How does a small protein hold on to a surface that is part oil and part charge? Hydrophobic side chains gain from being buried, while charged ones give up water reluctantly unless a partner is waiting. The site here, on a type II toxin-antitoxin system VapC family toxin from Bacteroidia, mixes both kinds along a mostly helical surface.

The target sequence: MGTRYLLDSNTVIDYIAGLHPDEALKWLNQVVDEEINVSVITKIEVLSYNPDKEDNYQILVEFFESAAVFDLTEDIVERTIYLRQKQKIKLPDAVIAATALVNDMKLISRNTKDFKNIKRLEIVDPYKI

The starting binder, an 86-residue miniprotein: NKESEAFNEQLDIASKRAHKLVPPGEEPNYEGMYRFMLSYVERKLGRPLTPAELKKLARRVKIVPLQIEMRDVQEREAEEARRRNQ

The predicted pose of the binder on its target:
Amino acid sequence: MGTRYLLDSNTVIDYIAGLHPDEALKWLNQVVDEEINVSVITKIEVLSYNPDKEDNYQILVEFFESAAVFDLTEDIVERTIYLRQKQKIKLPDAVIAATALVNDMKLISRNTKDFKNIKRLEIVDPYKI
Amino acid sequence: NKESEAFNEQLDIASKRAHKLVPPGEEPNYEGMYRFMLSYVERKLGRPLTPAELKKLARRVKIVPLQIEMRDVQEREAEEARRRNQ
């Protein structure tokens, strides 16, 4: 059983838009070929941004249909509350971090500073592969 | 693991070739892409794909058209921006 990964909003957008460097893209293709894991918060953030571009919206809807979308289970909610009590962190970021921790996943994110003080959270920056 | 590396390399190459076969603005032919990519990778590897490899290939077939469609949208937006700036 290999390492499992959770993708944040920027990683989803950059991957579909082809914005990652070639080395990152090759690695992300392998991750995505195995499974696509995202938080329900990521789905909300990505699909709610820039609604005037209907073609982009439908492309992203189809992407999330291929993904395992992780809901806010009680365990994730409790971990999110804990993280927000322990440190200053935005609610969406706390949900994503909690989802990764509860489900034993590494987080793929270029925004490593947003998560830097969270114990046991492993983060992979796709731009530093 | 050299077998995994060879499969990943050939799948990436097959995906790029399939990408070039989808004309701009046309609907993807998922069955055709699947058959093309499967034949290409099996021929290059000299063996049938395993069930795990088939699952990975099937997922790639679903993702490649989404990336192509997003690229087409981005190219149209860049062209429109250039026209406005003239």

Every structure and every shift in binding described here comes from computation, not experiment. The binder meets the target mainly through its third helix, where all changes lie unless noted. Each variant is built on and compared with the reference, the best design so far.

Does Ile63 to Met make this a weaker binder? Result: yes, it is predicted to be much weaker. Ile63 rests against the target's Tyr15 and Phe63, while the variant finds no reliable binding position. Methionine is also hydrophobic, so the contacts leave the loss unexplained.

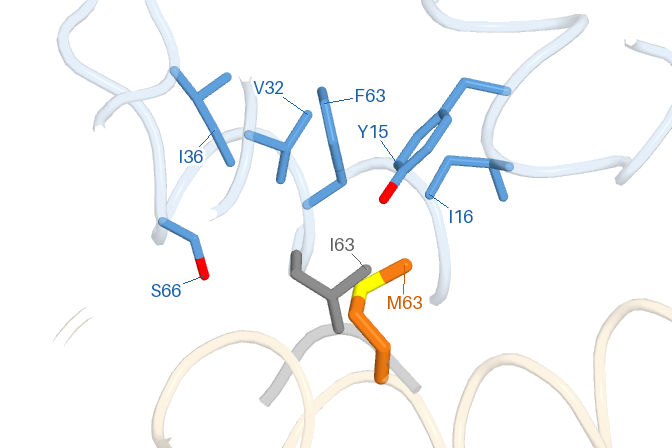
Ile63 to Met on the earlier pose near target Tyr15 and Phe63, with the old side chain gray, the new one orange and target residues blue. Here and below, any dashes link polar atoms that lie close in one sampled model; the text follows the consensus of the predictions, so the two can differ.

Is Arg60 to Tyr a gain or a loss? Result: seemingly a large loss in predicted binding. Arg60 lies against the target's Asn29 and forms a salt bridge with its Asp33. Tyrosine cannot supply that charge, which may be why no convincing complex emerges.

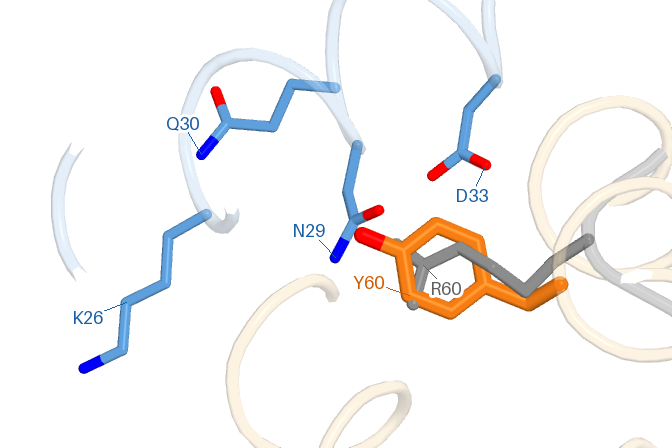
Arg60 to Tyr on the earlier pose, near target Asn29 and Asp33.

Would Met70 to Ile with Val73 to Met compromise the binder's hold? Result: yes, severely, in the model. Met70 nestles among the target's Ile16, Ala17, Asn56, Ile59 and Leu60, and Val73 touches its Asp55. The variant's placement is uncertain, and either change could be responsible.

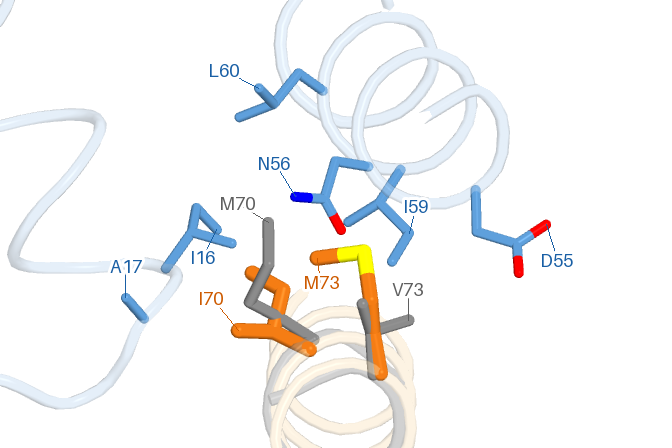
Met70 to Ile and Val73 to Met on the earlier pose, near target Ile16, Asp55 and Ile59.

Verdict on Lys56 to Tyr with Gln74 to Val? Result: predicted to be strongly detrimental. Lys56 pairs with the target's Glu34, while Gln74 only grazes its Ala17. No dependable arrangement is found. The missing charge is a plausible cause, though neither change is tested alone.

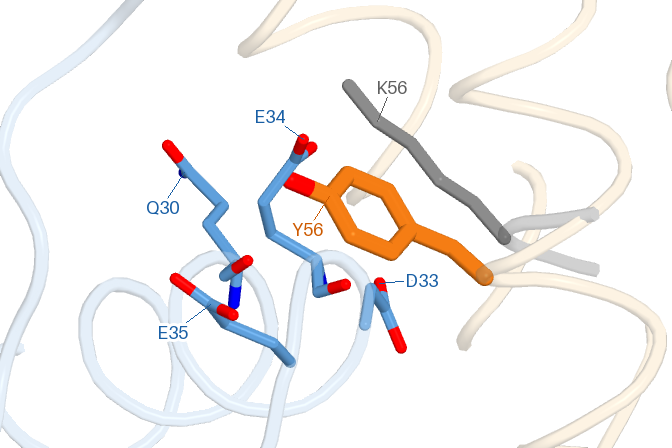
Lys56 to Tyr on the earlier pose, near target Asp33 and Glu34.

What does Arg60 to Asn do to affinity? Result: it lowers predicted affinity sharply. Asparagine is polar but short and neutral, and the model cannot settle on a complex. As with tyrosine, losing the salt bridge to the target's Asp33 probably matters.

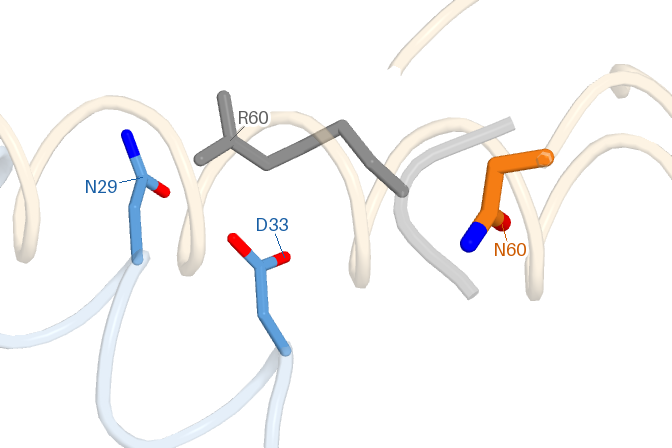
Arg60 to Asn on the earlier pose, near target Asn29 and Asp33.

Would Glu69 to Arg disrupt binding? Result: no, it greatly enhances predicted binding. Glu69 touches the target's Ile59 but puts a negative charge beside its Glu62. Arginine keeps the Ile59 contact and forms a salt bridge with Glu62, apparently turning repulsion into attraction. This variant becomes the reference.

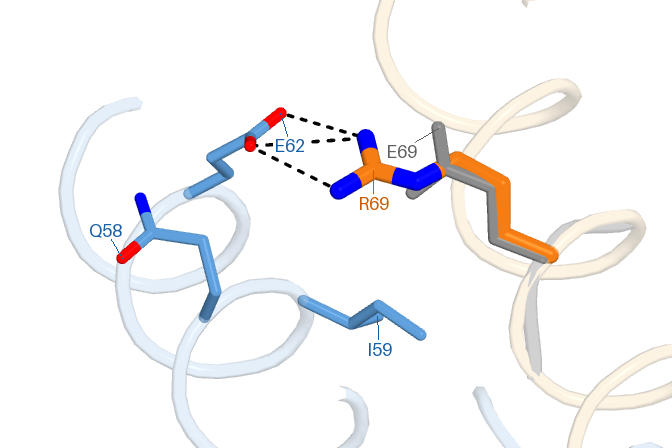
Glu69 to Arg, near target Ile59 and Glu62.

Does Arg59 to Pro weaken the binder? Result: yes, the prediction is far weaker. Arg59 hydrogen-bonds to the target's backbone at Val32, Asp33 and Ser66. Proline cannot donate those bonds and tends to distort helices, and either could explain why the variant has no trustworthy fit.

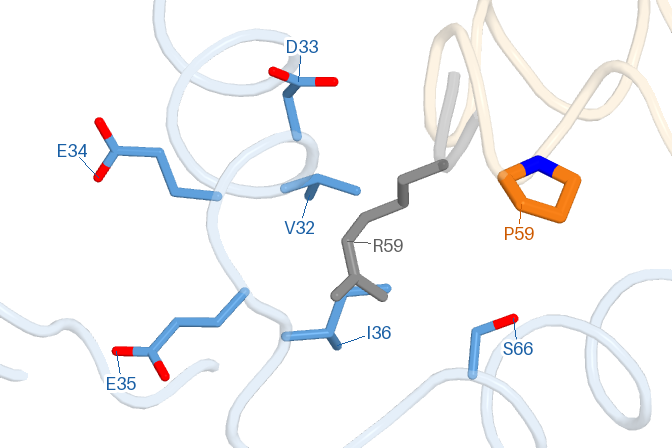
Arg59 to Pro, near target Val32, Asp33 and Ser66.

Would you call Met70 to Thr a gain or a loss? Result: seemingly a heavy loss in computed binding. Methionine reaches the target's Ile16, Ala17, Asn56 and Ile59. Short, polar threonine probably fills that space poorly, and the binder's position becomes doubtful.

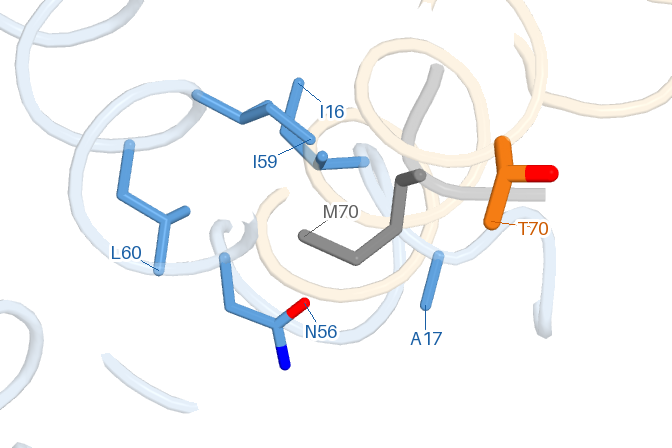
Met70 to Thr on the earlier pose, near target Ile16, Ala17 and Ile59.

Would Gln67 to Glu compromise the hold? Result: yes, it is expected to loosen greatly. Gln67 leans on the target's Ile16 and hydrogen-bonds to its Tyr15 backbone. Glutamate has a similar shape but no side-chain hydrogen to donate, a likely reason that no clear binding mode appears.

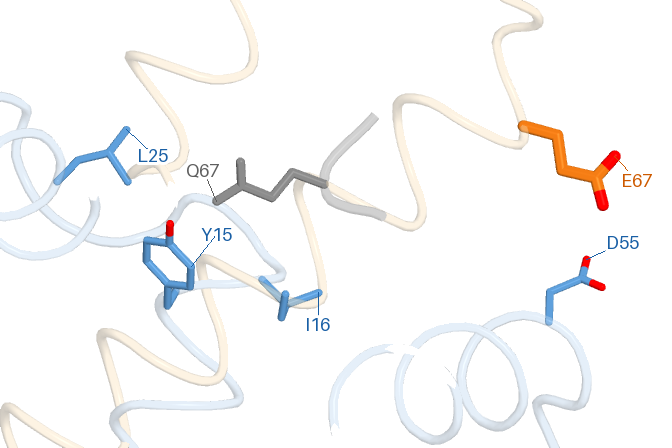
Gln67 to Glu on the earlier pose, near target Tyr15 and Ile16.

Verdict on Arg60 to Lys with Met70 to Phe? Result: highly detrimental, as modelled. Lysine keeps the salt bridge to the target's Asp33 but leaves its Asn29. Phenylalanine touches the same residues as methionine, while the binder's Ile63 loses the target's Tyr15. Charge and hydrophobicity are preserved, so shape may be at fault, at either position.

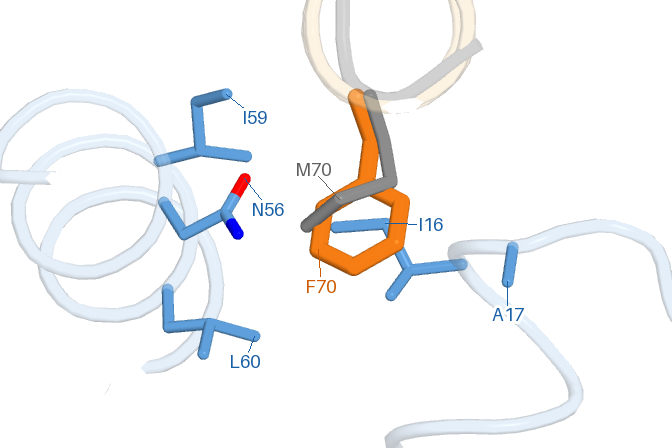
Met70 to Phe, near target Ile16, Ala17, Asn56 and Ile59.

What do Lys56 to Met and Arg69 to Phe do to affinity? Result: predicted affinity falls steeply. The salt bridges to the target's Glu34 and Glu62 both vanish. The binder sits differently, with Met56 making no lasting contact and Phe69 meeting the target's Ala17 and Leu19. Together, the two charges may help hold the helix in register.

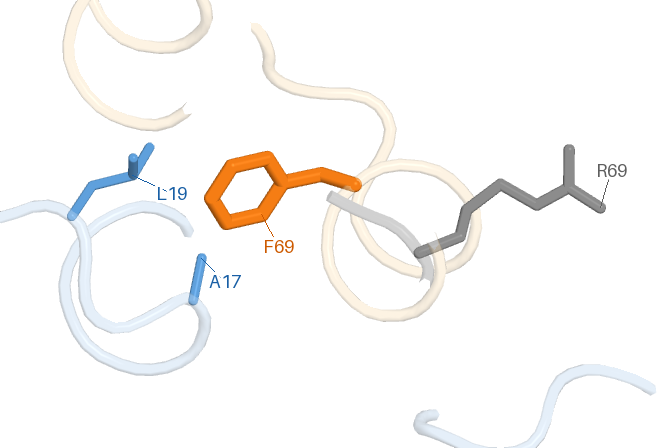
Arg69 to Phe near target Ala17 and Leu19, with the old binder laid onto the new pose.

Would Asn8 to Ser with Ile63 to His disrupt binding? Result: yes, predicted binding suffers badly. In the first helix, serine keeps asparagine's contact with the target's Gln30. His63 retains the target's Val32 but loses its Tyr15 and Phe63, although the binder's Gln67 now rests on Tyr15. Polar histidine on a hydrophobic patch is the likelier, though unproven, culprit.

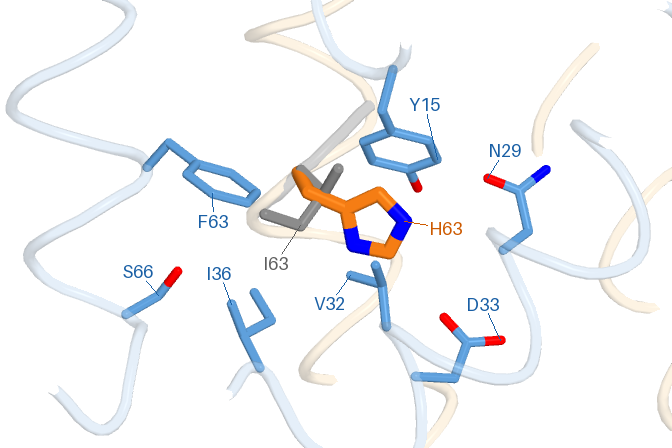
Ile63 to His, near target Tyr15, Val32 and Phe63.

Does Arg59 to Tyr make a weaker binder? Result: yes, weaker by prediction. Tyrosine still touches the target's Asp33, but loses the Val32 contact and all of arginine's hydrogen bonds to the backbone. Bulk seems a poor substitute for a long hydrogen-bond donor.

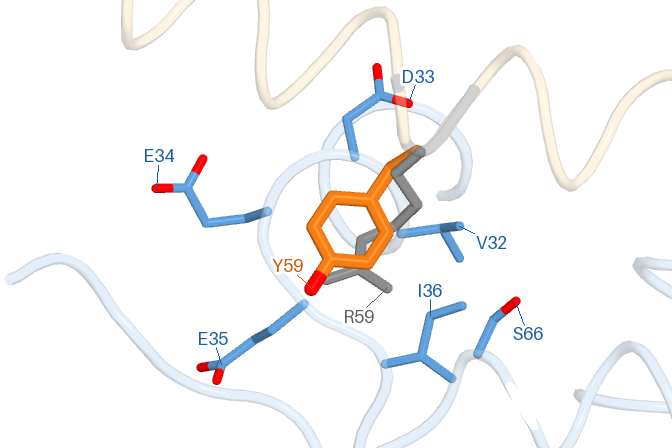
Arg59 to Tyr, near target Val32, Asp33 and Ser66.

Is Pro65 to Val with Gln74 to Met a gain or a loss? Result: seemingly a gain in modelled binding. Met74 settles against the target's Ala17, which glutamine only brushed, and the binder's Met70 picks up the target's Leu60. Position 65 has no stable target contact either way, but removing proline may steady the helix. The credit cannot be divided, and both changes enter the reference.

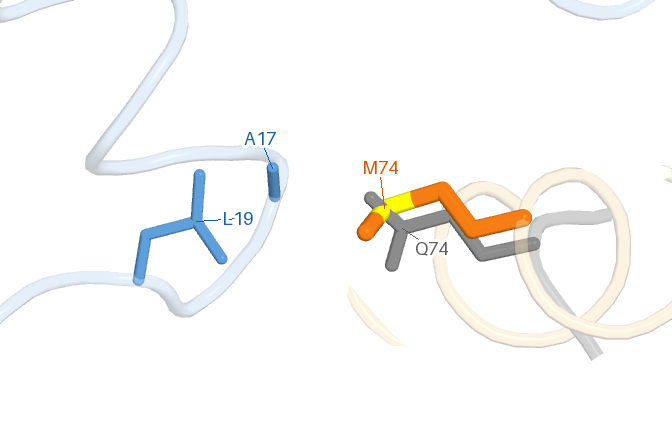
Gln74 to Met, near target Ala17 and Leu19.

Would Glu3 to Ala with Asn8 to His compromise the hold? Result: unlikely; the predicted hold stays about the same. Both lie in the first helix. Position 3 does not engage the target before or after, and histidine preserves the contact with the target's Gln30. The reference stands.

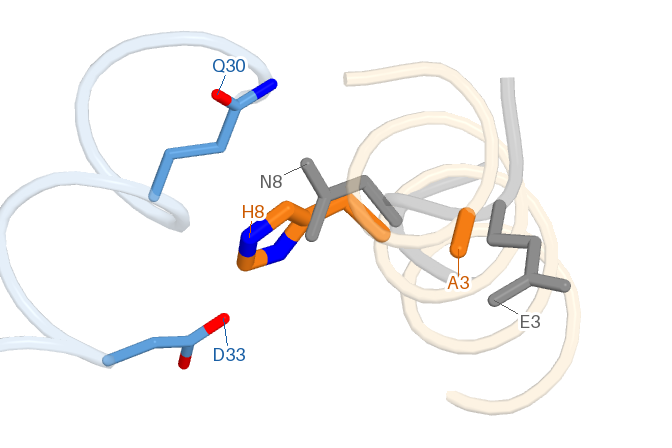
Asn8 to His and Glu3 to Ala, with target Gln30 and Asp33.

Verdict on Arg35 to Asp? Result: predicted to be about neutral. Neither side chain at this second-helix position keeps contact with the target, which probably explains why a charge reversal matters so little. It is not kept.

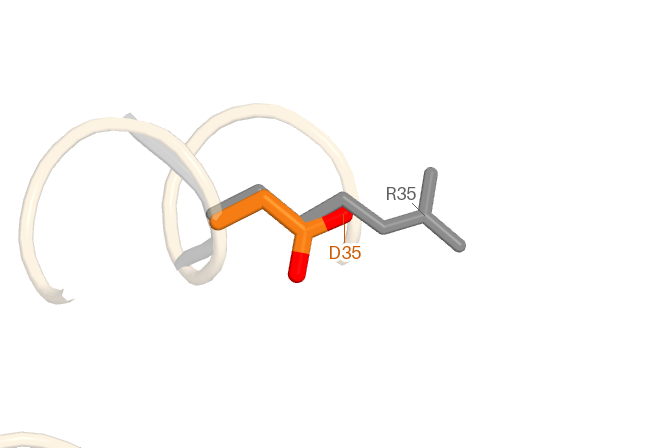
Arg35 to Asp, with no target residue close enough to draw.

What does Asp72 to Asn do to affinity? Result: computed affinity is essentially unchanged. Neither residue contacts the target consistently. A hydrogen bond from the binder's Asp12 to the target's Asn29 disappears at no evident cost, and the reference keeps Asp72.

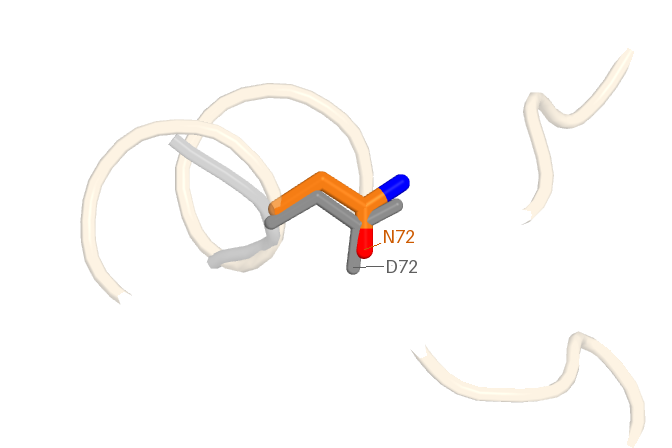
Asp72 to Asn, with no target residue close enough to draw.

Would Ile63 to Met with Ile68 to Val disrupt binding? Result: no, predicted binding looks undisturbed. Met63 keeps the target's Tyr15, Val32 and Phe63 and adds its Ile36, while position 68 stays out of the interface. The binder's Leu66 gains the target's Ile16, and the binder's Asp12 loses its hydrogen bond. Methionine fared badly here in the starting design, so its effect seems to depend on the surrounding sequence. Neither change is adopted.

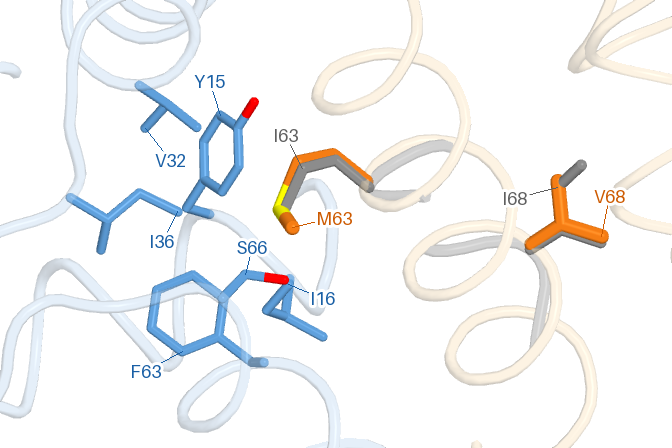
Ile63 to Met and Ile68 to Val, with target Tyr15, Val32, Ile36 and Phe63.

Does Ser4 to Glu weaken the binder? Result: no, modelled binding is much the same. This first-helix position has no persistent target contact, so the new charge presumably meets only water. The reference stays as it is.

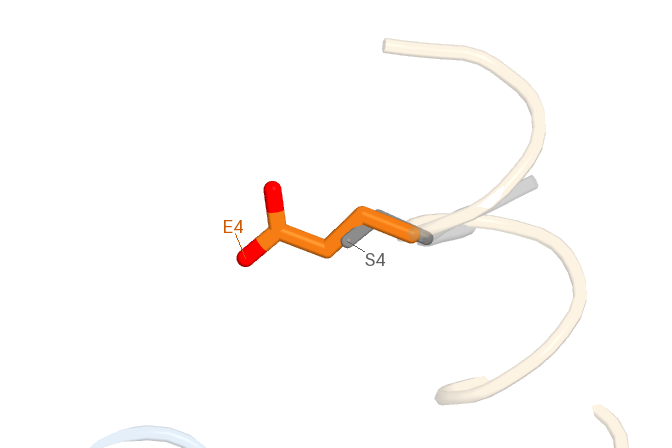
Ser4 to Glu, with no target residue close enough to draw.

The best design overall carries Pro65 to Val, Glu69 to Arg and Gln74 to Met. It is predicted to bind far better than the start, with a confidently modelled interface.

Its sequence: NKESEAFNEQLDIASKRAHKLVPPGEEPNYEGMYRFMLSYVERKLGRPLTPAELKKLARRVKIVVLQIRMRDVMEREAEEARRRNQ

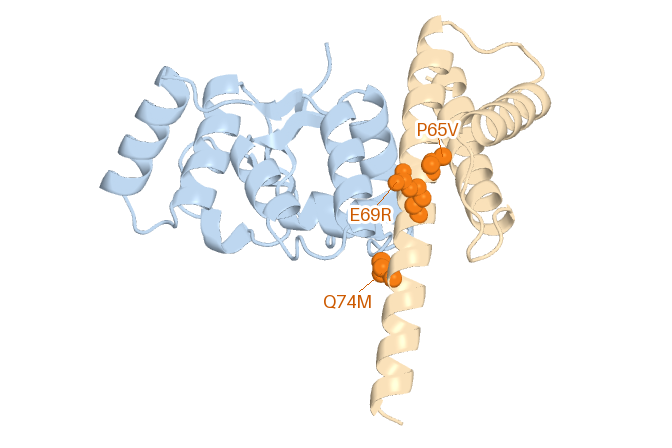
The final complex, with the target pale blue, the binder pale orange and side chains that differ from the start as orange spheres.

So what does this target want? The predictions favor a helix with a hydrophobic center: the binder's Ile63 and Leu66 around the target's Phe63, flexible Met70 among its Ile16, Ile59 and Leu60, and perhaps Met74 on its Ala17. Around that center they favor positive charge, with the binder's Lys56, Arg60 and Arg69 facing the target's Glu34, Asp33 and Glu62. The binder's Arg76 and Glu77 add untested salt bridges to the target's Asp55 and Lys53. Binder positions 59 and 67 appear to need hydrogen-bond donors that reach the target's backbone, as arginine and glutamine do.

The predictions argue against an acid at binder position 67 or 69, neutral side chains at 60, proline or tyrosine at 59, and polar ones at 70 and probably 63. Even conservative swaps in the center deserve caution, whereas positions away from the interface, such as 4, 35 and 72, look tolerant but offer no predicted gain.